# An antibody Fv against a CheW-like domain

A threonine in a surface loop was the most distinctive residue of this site: in the starting model, every heavy-chain CDR reached it. The target was a bacterial CheW-like domain-containing protein, possibly just one domain of it, and the binder was an antibody Fv. All the structures and binding outcomes described here were computed, and none was measured.

Target sequence: MDNNALKDVFAKQQKQNVGEELHSDSEHIVQLIGFVVGTEEFAVPILNVKEIIKPIDFTRVPGTPNYVMGVFNLRGNVYPLINLRMKFGIPQTKQDKDTRYLVVNHNDEIAGFVIDKLTEAIRIDENQIDPIPDTFNEQENLLYGIAKQGDRLTTILRVDNLLKRNF

Starting Fv: VH: QVQLVQSGAEVKKPGSSVKVSCKASGGTFNRGHAHWVRQAPGQGLEWMGGINPRYGITDYNQRFKGRVTITADESTSTAYMELSSLRSEDTAVYYCARSPGGSMLEGLFAYWGQGTLVTVSS VL: DIVMTQTPLSLSVTPGQPASISCRSSQSLQIGEGIYALHWYLQKPGQSPQLLIYFASKRFSGVPDRFSGSGSGTDFTLKISRVEAEDVGVYYCMQSFELPLTFGQGTKLEIK

Co-folded model of the target and the binder:
Amino acid sequence: MDNNALKDVFAKQQKQNVGEELHSDSEHIVQLIGFVVGTEEFAVPILNVKEIIKPIDFTRVPGTPNYVMGVFNLRGNVYPLINLRMKFGIPQTKQDKDTRYLVVNHNDEIAGFVIDKLTEAIRIDENQIDPIPDTFNEQENLLYGIAKQGDRLTTILRVDNLLKRNF
Amino acid sequence: QVQLVQSGAEVKKPGSSVKVSCKASGGTFNRGHAHWVRQAPGQGLEWMGGINPRYGITDYNQRFKGRVTITADESTSTAYMELSSLRSEDTAVYYCARSPGGSMLEGLFAYWGQGTLVTVSS
Amino acid sequence: DIVMTQTPLSLSVTPGQPASISCRSSQSLQIGEGIYALHWYLQKPGQSPQLLIYFASKRFSGVPDRFSGSGSGTDFTLKISRVEAEDVGVYYCMQSFELPLTFGQGTKLEIK
């Protein structure tokens, strides 16, 4: 599996930690944005997050994969909107007040992901990110690893793979 | 080896409430949904709702609108379902069920409790 | 809500003979290429339901290979290549495409 893109983002963040006069023990720290889809918590690197917005109107695009809801306009730019529940095989539900669009960027490729709820920023030592266990085999190419902080488990997503082949 | 053990059978009067417990062992309680499914005598299966035990996120079948409350206690690895304003039609076996670990299997009931008979009669 | 319709509702089979149970959904259950949010359960007499088949065609751990699932879109089939006495019970399909989760009416399998 090719992990290079996410490791590059982590390395960039670690350099920023040191350059921003943080404590010296922060040079191994990566920062993630946590969110819920269904019953599980996922995360992406904070440097991949462009913004987080409340749902706005979108336009259906015929002939796209089932998990592509369509496109939405964000300040004059049009981006694909991805249904993460569908992409992960999680039962669909109606949106509610906690629903957000997580807008992510990887190498100028931008998409919005529908999430059930934003949780919190996660700071973790990169060495505490474990490989994906066998129980996640069905979607291994979308998952990078598992962050564990005490009893909290968070599945880190490969943003580059999430952005592939949406249109 | 996830094992789910439910509380014992109950006899209730119309208009009252019942709270059924489901204690999990042999797995990670705070991953995936814990679900409740009921089965009236001689009838099929009906999903009532579920909870993410870690975050308390609940989903309910709107058929039960406001009568079902699902909670979880991580410290005891126990999920609860409370059904209020009981009617004779609520006489059923109530099952708890859990998905395997991982979000991609959330809607999949891999493990089931033994069931709890709730009888509603005047 | 997605309506799940099973046929037949009752099935009587001579031991050693095949059985086939159909499940149809009121809308497509496709969640990805070749991936369908359709699952099969068996409830043996006096027992809790148990998972047999998930995502239309995948056998759950410990399920004998005489059980197989197939189908796509809205039409799904559970097959038992050679029915045994222990296969007696009620078979349910269930969709996990959207909430609320819904089951078929069940198919009771009996031995002649």

Antibody residues are marked HC or LC for the heavy or light chain, and unmarked residues belong to the target. Numbering runs sequentially along each chain and follows no antibody scheme.

At the start, HC His33, HC Asn52 and HC Glu106 surrounded that threonine, Thr39, while HC Arg31 formed a salt bridge with its neighbor Glu40. CDR-L3 lay along the target loop carrying Pro91 and Gln92, and the light chain also touched Met86 in a helix. Each mutant was made from the current lead, the best design up to that point, and compared with it.

## CDR-H3 and the edge of CDR-H1

Leucine in place of HC Ser103, in CDR-H3, was predicted to destabilize the complex. The serine had only grazed Glu40, Ile90 and Phe136. A larger nonpolar side chain might seem to suit such partly hydrophobic surroundings, but the mutant could not be placed reliably on the target, so there were no new contacts to explain the loss. The starting design remained the current lead.

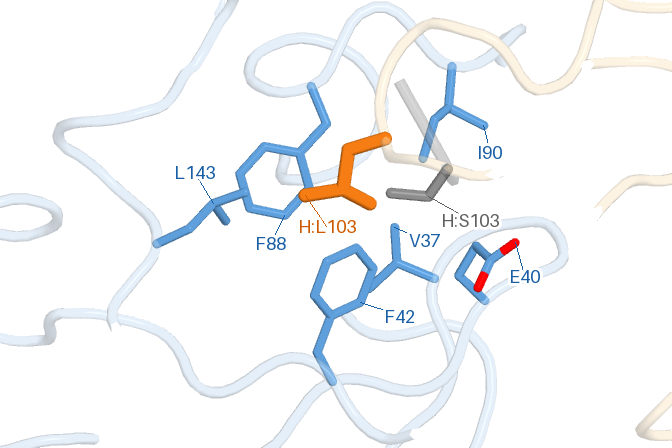
Leucine in place of HC Ser103, laid onto the earlier pose near Glu40, Phe42, Phe88 and Ile90, with the old side chain gray, the new one orange and target residues blue. These views use one predicted model apiece and draw its polar contacts as dashes; only those that persist from model to model count as bonds in the text.

With leucine in place of HC Asn30, in CDR-H1, the prediction was a large destabilization. The asparagine had made no consistent contact with the target, and the mutant's pose was uncertain, so contacts did not account for the result. One possibility is that the asparagine helped to shape its own loop. It was retained.

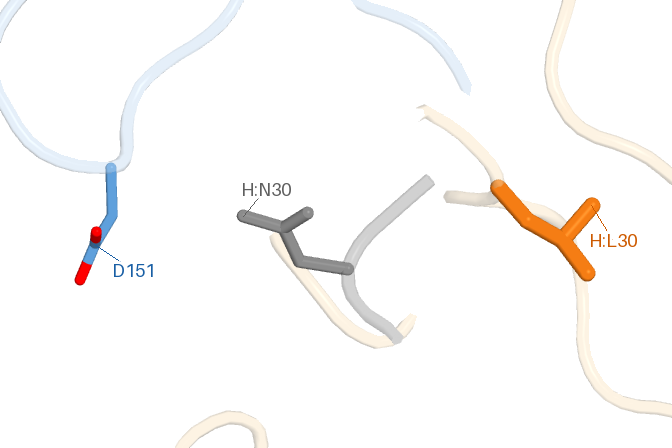
Leucine in place of HC Asn30, superimposed on the earlier pose, with the target's Asp151.

## CDR-L3 and CDR-H3 along the Gln92 and Thr39 loops

Methionine in place of LC Phe97, in CDR-L3, was predicted to destabilize the complex severely. The phenylalanine had rested against Met86 while its backbone hydrogen-bonded to the backbone of Gln92. No dependable pose emerged for the mutant, which was dropped. Methionine is hydrophobic but flexible, and it may have been a poor substitute for a flat, rigid ring.

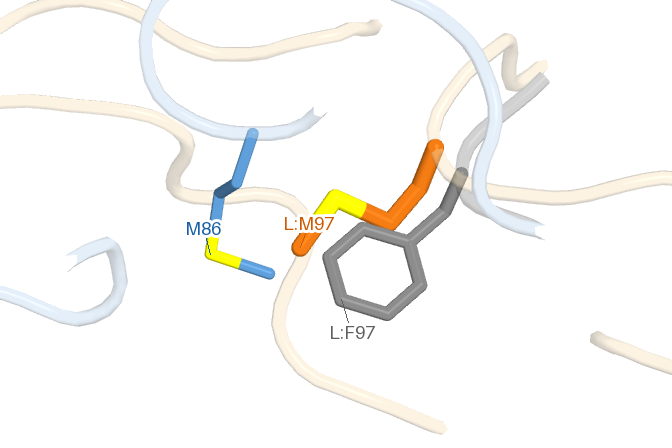
Methionine in place of LC Phe97, beside the target's Met86.

Isoleucine in place of LC Phe97 was predicted to destabilize the complex too, though less drastically. Again the Fv could not be positioned with confidence, and the phenylalanine stayed. Since neither aliphatic replacement served, hydrophobicity alone was probably insufficient next to Met86.

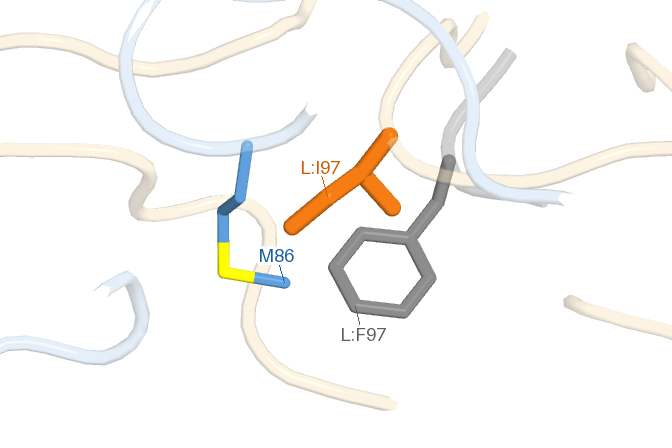
Isoleucine in place of LC Phe97, shown with Met86 of the target.

Putting isoleucine in place of HC Glu106, in CDR-H3, brought a large predicted destabilization. The glutamate had lain against Thr39 and hydrogen-bonded to both its backbone and its side chain. An isoleucine side chain cannot accept hydrogen bonds, which plausibly explained the loss, although the mutant's pose was too uncertain to confirm it. The mutation was not kept.

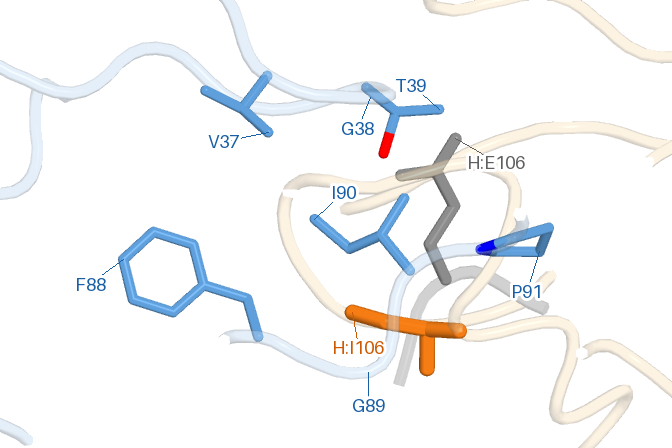
Isoleucine in place of HC Glu106, laid onto the earlier pose among Gly38, Thr39, Ile90 and Pro91.

Tyrosine in place of LC Glu98, in CDR-L3, was predicted to stabilize the complex. Where the glutamate had touched only Gln92, the tyrosine covered Thr93 as well, suggesting that the broad ring made better use of this stretch of loop. Elsewhere, HC Pro100 came against Phe136 and HC Ile57 lost contact with Val36. This mutant became the current lead.

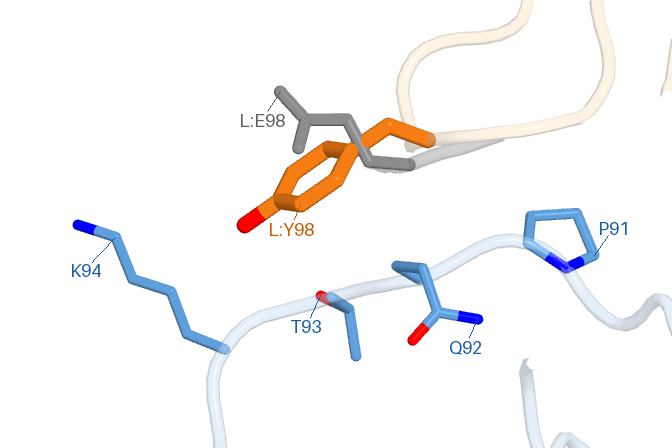
Tyrosine in place of LC Glu98, alongside Pro91, Gln92, Thr93 and Lys94.

Tyrosine in place of HC Gly107, in CDR-H3, produced a large predicted stabilization. The glycine had scarcely reached Pro91, whereas the tyrosine packed against it. Aromatic rings pair well with proline, and this one joined LC Leu99 and LC Leu101 around the same residue.

The pose also shifted. HC Met104 gained contact with Gly89 and left Leu143, while HC Pro100 and HC Leu105 both came away from Phe136. The benefit may therefore have come from the new seating as well as from the ring itself. The current lead now carried both LC Tyr98 and HC Tyr107.

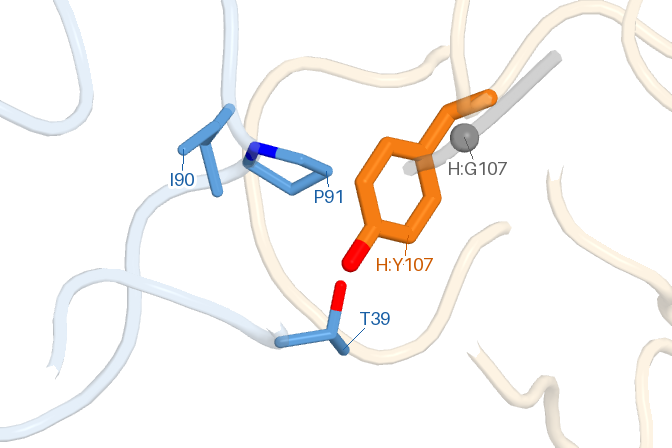
Tyrosine in place of HC Gly107, with the target's Thr39, Ile90 and Pro91.

## CDR-H2 at the Glu40 strand and CDR-L3 at Met86

Glutamine in place of HC Ile57, in CDR-H2, was predicted to destabilize the complex greatly. In the current lead, the isoleucine lay across Thr39 and Glu40, and glutamine kept only the contact with Thr39. Polar and charged residues still present carbon surface, and a branched hydrophobic side chain may have fitted that surface better than a flexible amide. The mutant was set aside.

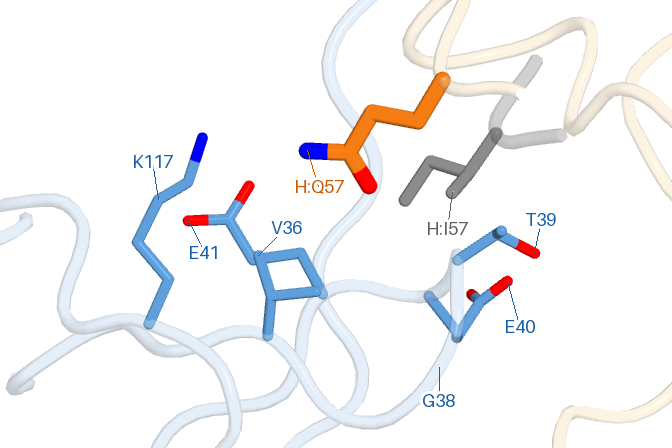
Glutamine in place of HC Ile57, near Val36, Thr39, Glu40 and Glu41.

For valine in place of HC Ile57, the prediction was likewise a strong destabilization. Valine preserves the branching and nonpolar character of isoleucine and is only one carbon smaller, yet it too touched Thr39 and lost Glu40. That such different replacements gave up the same contact suggested a need for isoleucine's particular reach and shape. The current lead was unchanged.

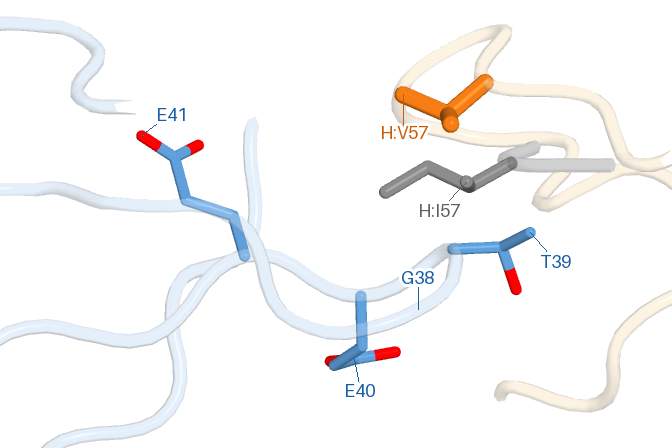
Valine in place of HC Ile57, beside Gly38, Thr39, Glu40 and Glu41.

Arginine in place of LC Phe97 was predicted to destabilize the complex sharply. By this stage the phenylalanine packed against both Met86 and Gln92 and still made its backbone hydrogen bond. The arginine mutant gave no trustworthy pose and was discarded. A charge beside Met86 may have been unfavorable, but loss of the aromatic ring was the simplest explanation covering methionine, isoleucine and arginine alike.

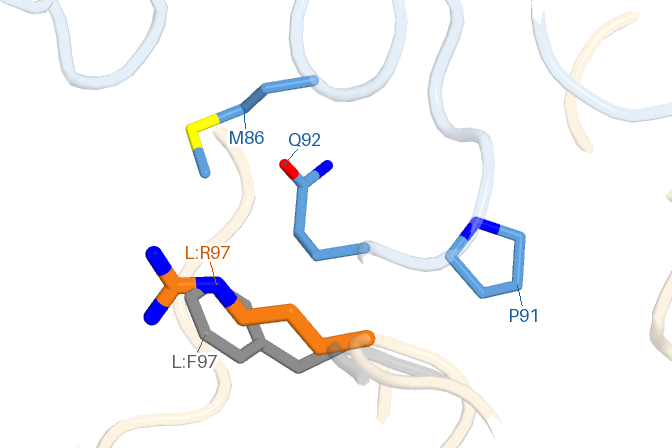
Arginine in place of LC Phe97, with Met86, Pro91 and Gln92 of the target.

Asparagine in place of HC Tyr55, in CDR-H2, was predicted to stabilize the complex. In the current lead, the tyrosine had leaned on Glu40 and Leu153 and hydrogen-bonded to Thr155. The asparagine instead formed a hydrogen bond to the backbone of Thr39, and HC His33 exchanged its packing against Thr39 for a hydrogen bond to Glu40. A short amide is well suited to exposed main chain, and the rearranged polar network apparently outweighed the lost ring contacts. HC Asn55 was carried forward.

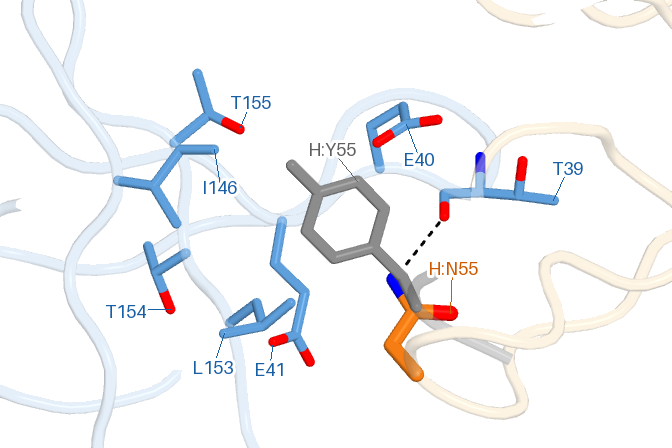
Asparagine in place of HC Tyr55, among Thr39, Glu40, Glu41, Leu153 and Thr155.

## Around the Phe136 and Asn66 loops

Serine in place of HC Arg31, in CDR-H1, was predicted to leave the stability of the complex about the same. The arginine's initial salt bridge to Glu40 was already absent from the current lead, where it merely brushed Pro133 and Thr135. Serine made no persistent contact, so little seemed to have been lost or gained. The arginine stayed.

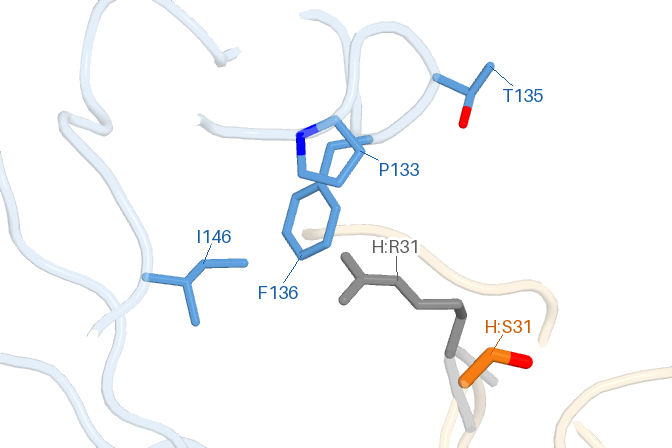
Serine in place of HC Arg31, near Pro133, Thr135 and Phe136.

Leucine in place of HC Ser103, this time made in the current lead, was predicted to stabilize the complex. The serine had sat at the fringe of Phe136 and Asn137. Leucine reached Phe42, Phe88, Gln139 and Leu143, a largely hydrophobic patch where it presumably buried nonpolar surface. The mutant became the current lead.

The same mutation had been predicted to destabilize the starting complex. In between, LC Tyr98, HC Tyr107 and HC Asn55 had been added. The shift in pose that accompanied HC Tyr107 might have let the leucine fit, but no mutant isolated which earlier change mattered.

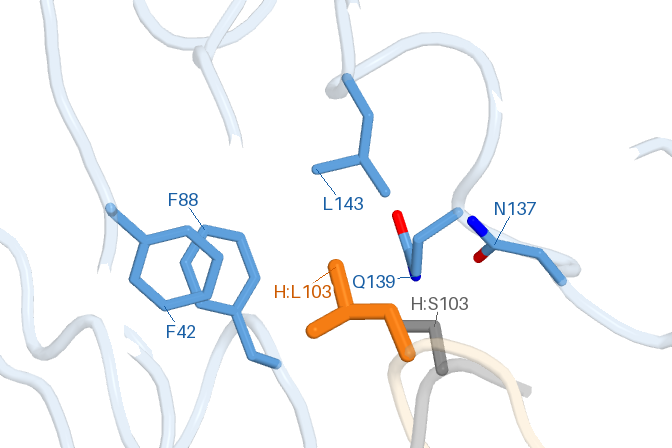
Leucine in place of HC Ser103, with Phe42, Phe88, Asn137, Gln139 and Leu143.

Glutamate in place of LC Gln30, in CDR-L1, made no appreciable difference to predicted stability. Both side chains lay against Asn66, and the glutamate added a hydrogen bond to it through its own backbone. LC Ile31 also gained a main-chain hydrogen bond with Tyr67, while LC Glu33 packed against that tyrosine and hydrogen-bonded to it. The extra contacts did not explain the neutral result, though exposed hydrogen bonds often do little more than replace those made with water. The mutation was not adopted.

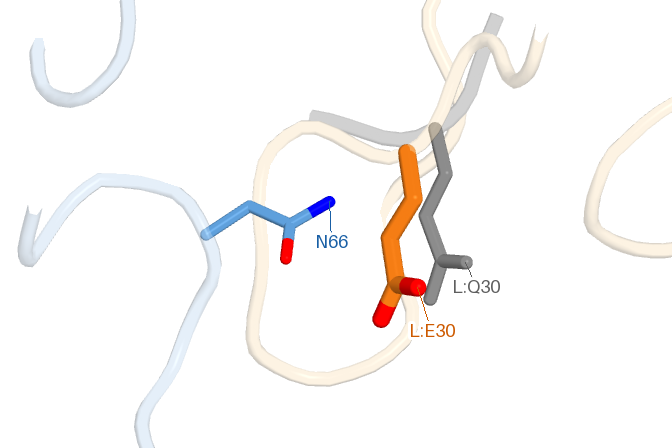
Glutamate in place of LC Gln30, beside the target's Asn66.

Proline in place of HC Gly102, in CDR-H3, was predicted neither to stabilize nor to destabilize the complex noticeably. The glycine had made only glancing contact with Asn137, whereas proline rested on Thr135 and Phe136. HC Leu103 also reached Phe136, and HC Glu106 regained packing and a hydrogen bond with Thr39. Against that, HC His33 lost its hydrogen bond to Glu40, HC Asn52 its packing with Thr39, and HC Ile57 its contact with Glu41. The gains and losses may simply have cancelled, and the glycine was kept.

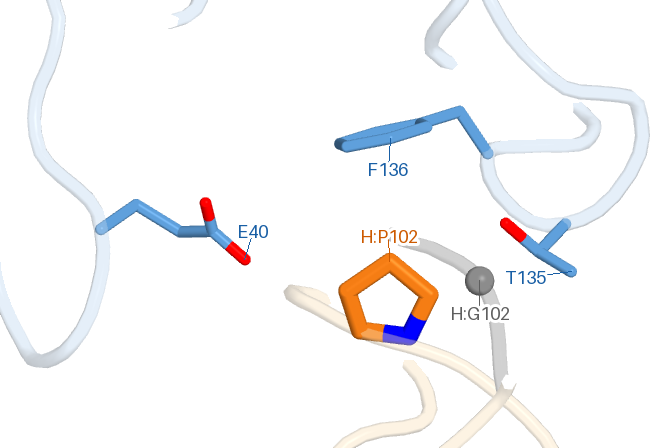
Proline in place of HC Gly102, with the earlier binder laid onto the new pose near Glu40, Thr135 and Phe136.

## The interface as a whole

The best design of the series combined HC Asn55, HC Leu103, HC Tyr107 and LC Tyr98. Its complex was predicted to be far more stable than the starting one, and its interface was modelled with confidence.

Final Fv: VH: QVQLVQSGAEVKKPGSSVKVSCKASGGTFNRGHAHWVRQAPGQGLEWMGGINPRNGITDYNQRFKGRVTITADESTSTAYMELSSLRSEDTAVYYCARSPGGLMLEYLFAYWGQGTLVTVSS VL: DIVMTQTPLSLSVTPGQPASISCRSSQSLQIGEGIYALHWYLQKPGQSPQLLIYFASKRFSGVPDRFSGSGSGTDFTLKISRVEAEDVGVYYCMQSFYLPLTFGQGTKLEIK

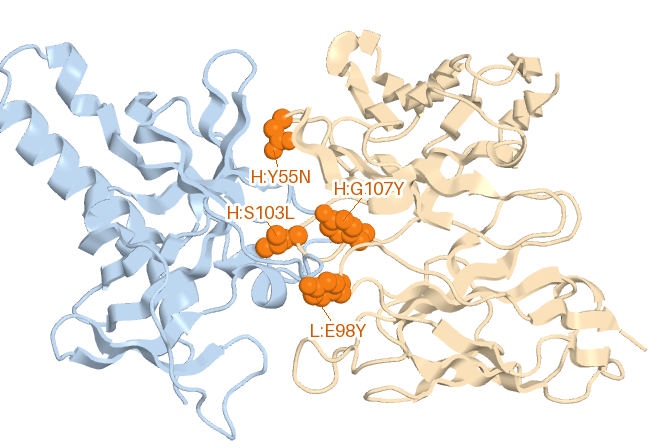
The whole final complex, with the target pale blue, the binder pale orange and the side chains that differ from the start as orange spheres.

Around Thr39, the predictions favored compact hydrogen-bonding side chains next to a closely fitted hydrophobic one. HC Asn52 and HC Asn55 bonded to the threonine's backbone, HC His33 bonded to Thr39 and Glu40, and HC Ile57 lay across Val36, Thr39 and Glu41. HC Glu106 was much preferred to isoleucine in the starting design, although it ended close to the like charge of Glu40 and was not varied in that setting.

Along Pro91 to Thr93, they favored aromatic rings around a backbone pairing. LC Phe97 and LC Leu99 hydrogen-bonded to the main chain of Gln92, with LC Phe97 on Met86, LC Tyr98 over Gln92 and Thr93, and HC Tyr107 on Pro91. The patch formed by Phe42, Phe88 and Leu143 suited nonpolar HC Leu103, with HC Met104 alongside on Phe88, but the leucine helped only in the later background.

The predictions argued against giving up the ring of LC Phe97, shortening HC Ile57 or making it polar, and putting branched hydrophobic residues in place of HC Asn30 or HC Glu106. Added contacts near Asn66 or Phe136 brought no clear predicted gain. What they favored overall was a polar grip on the Thr39 loop, aromatic cover along the Pro91 loop, and a leucine positioned to reach the hydrophobic patch at Phe42 and Phe88.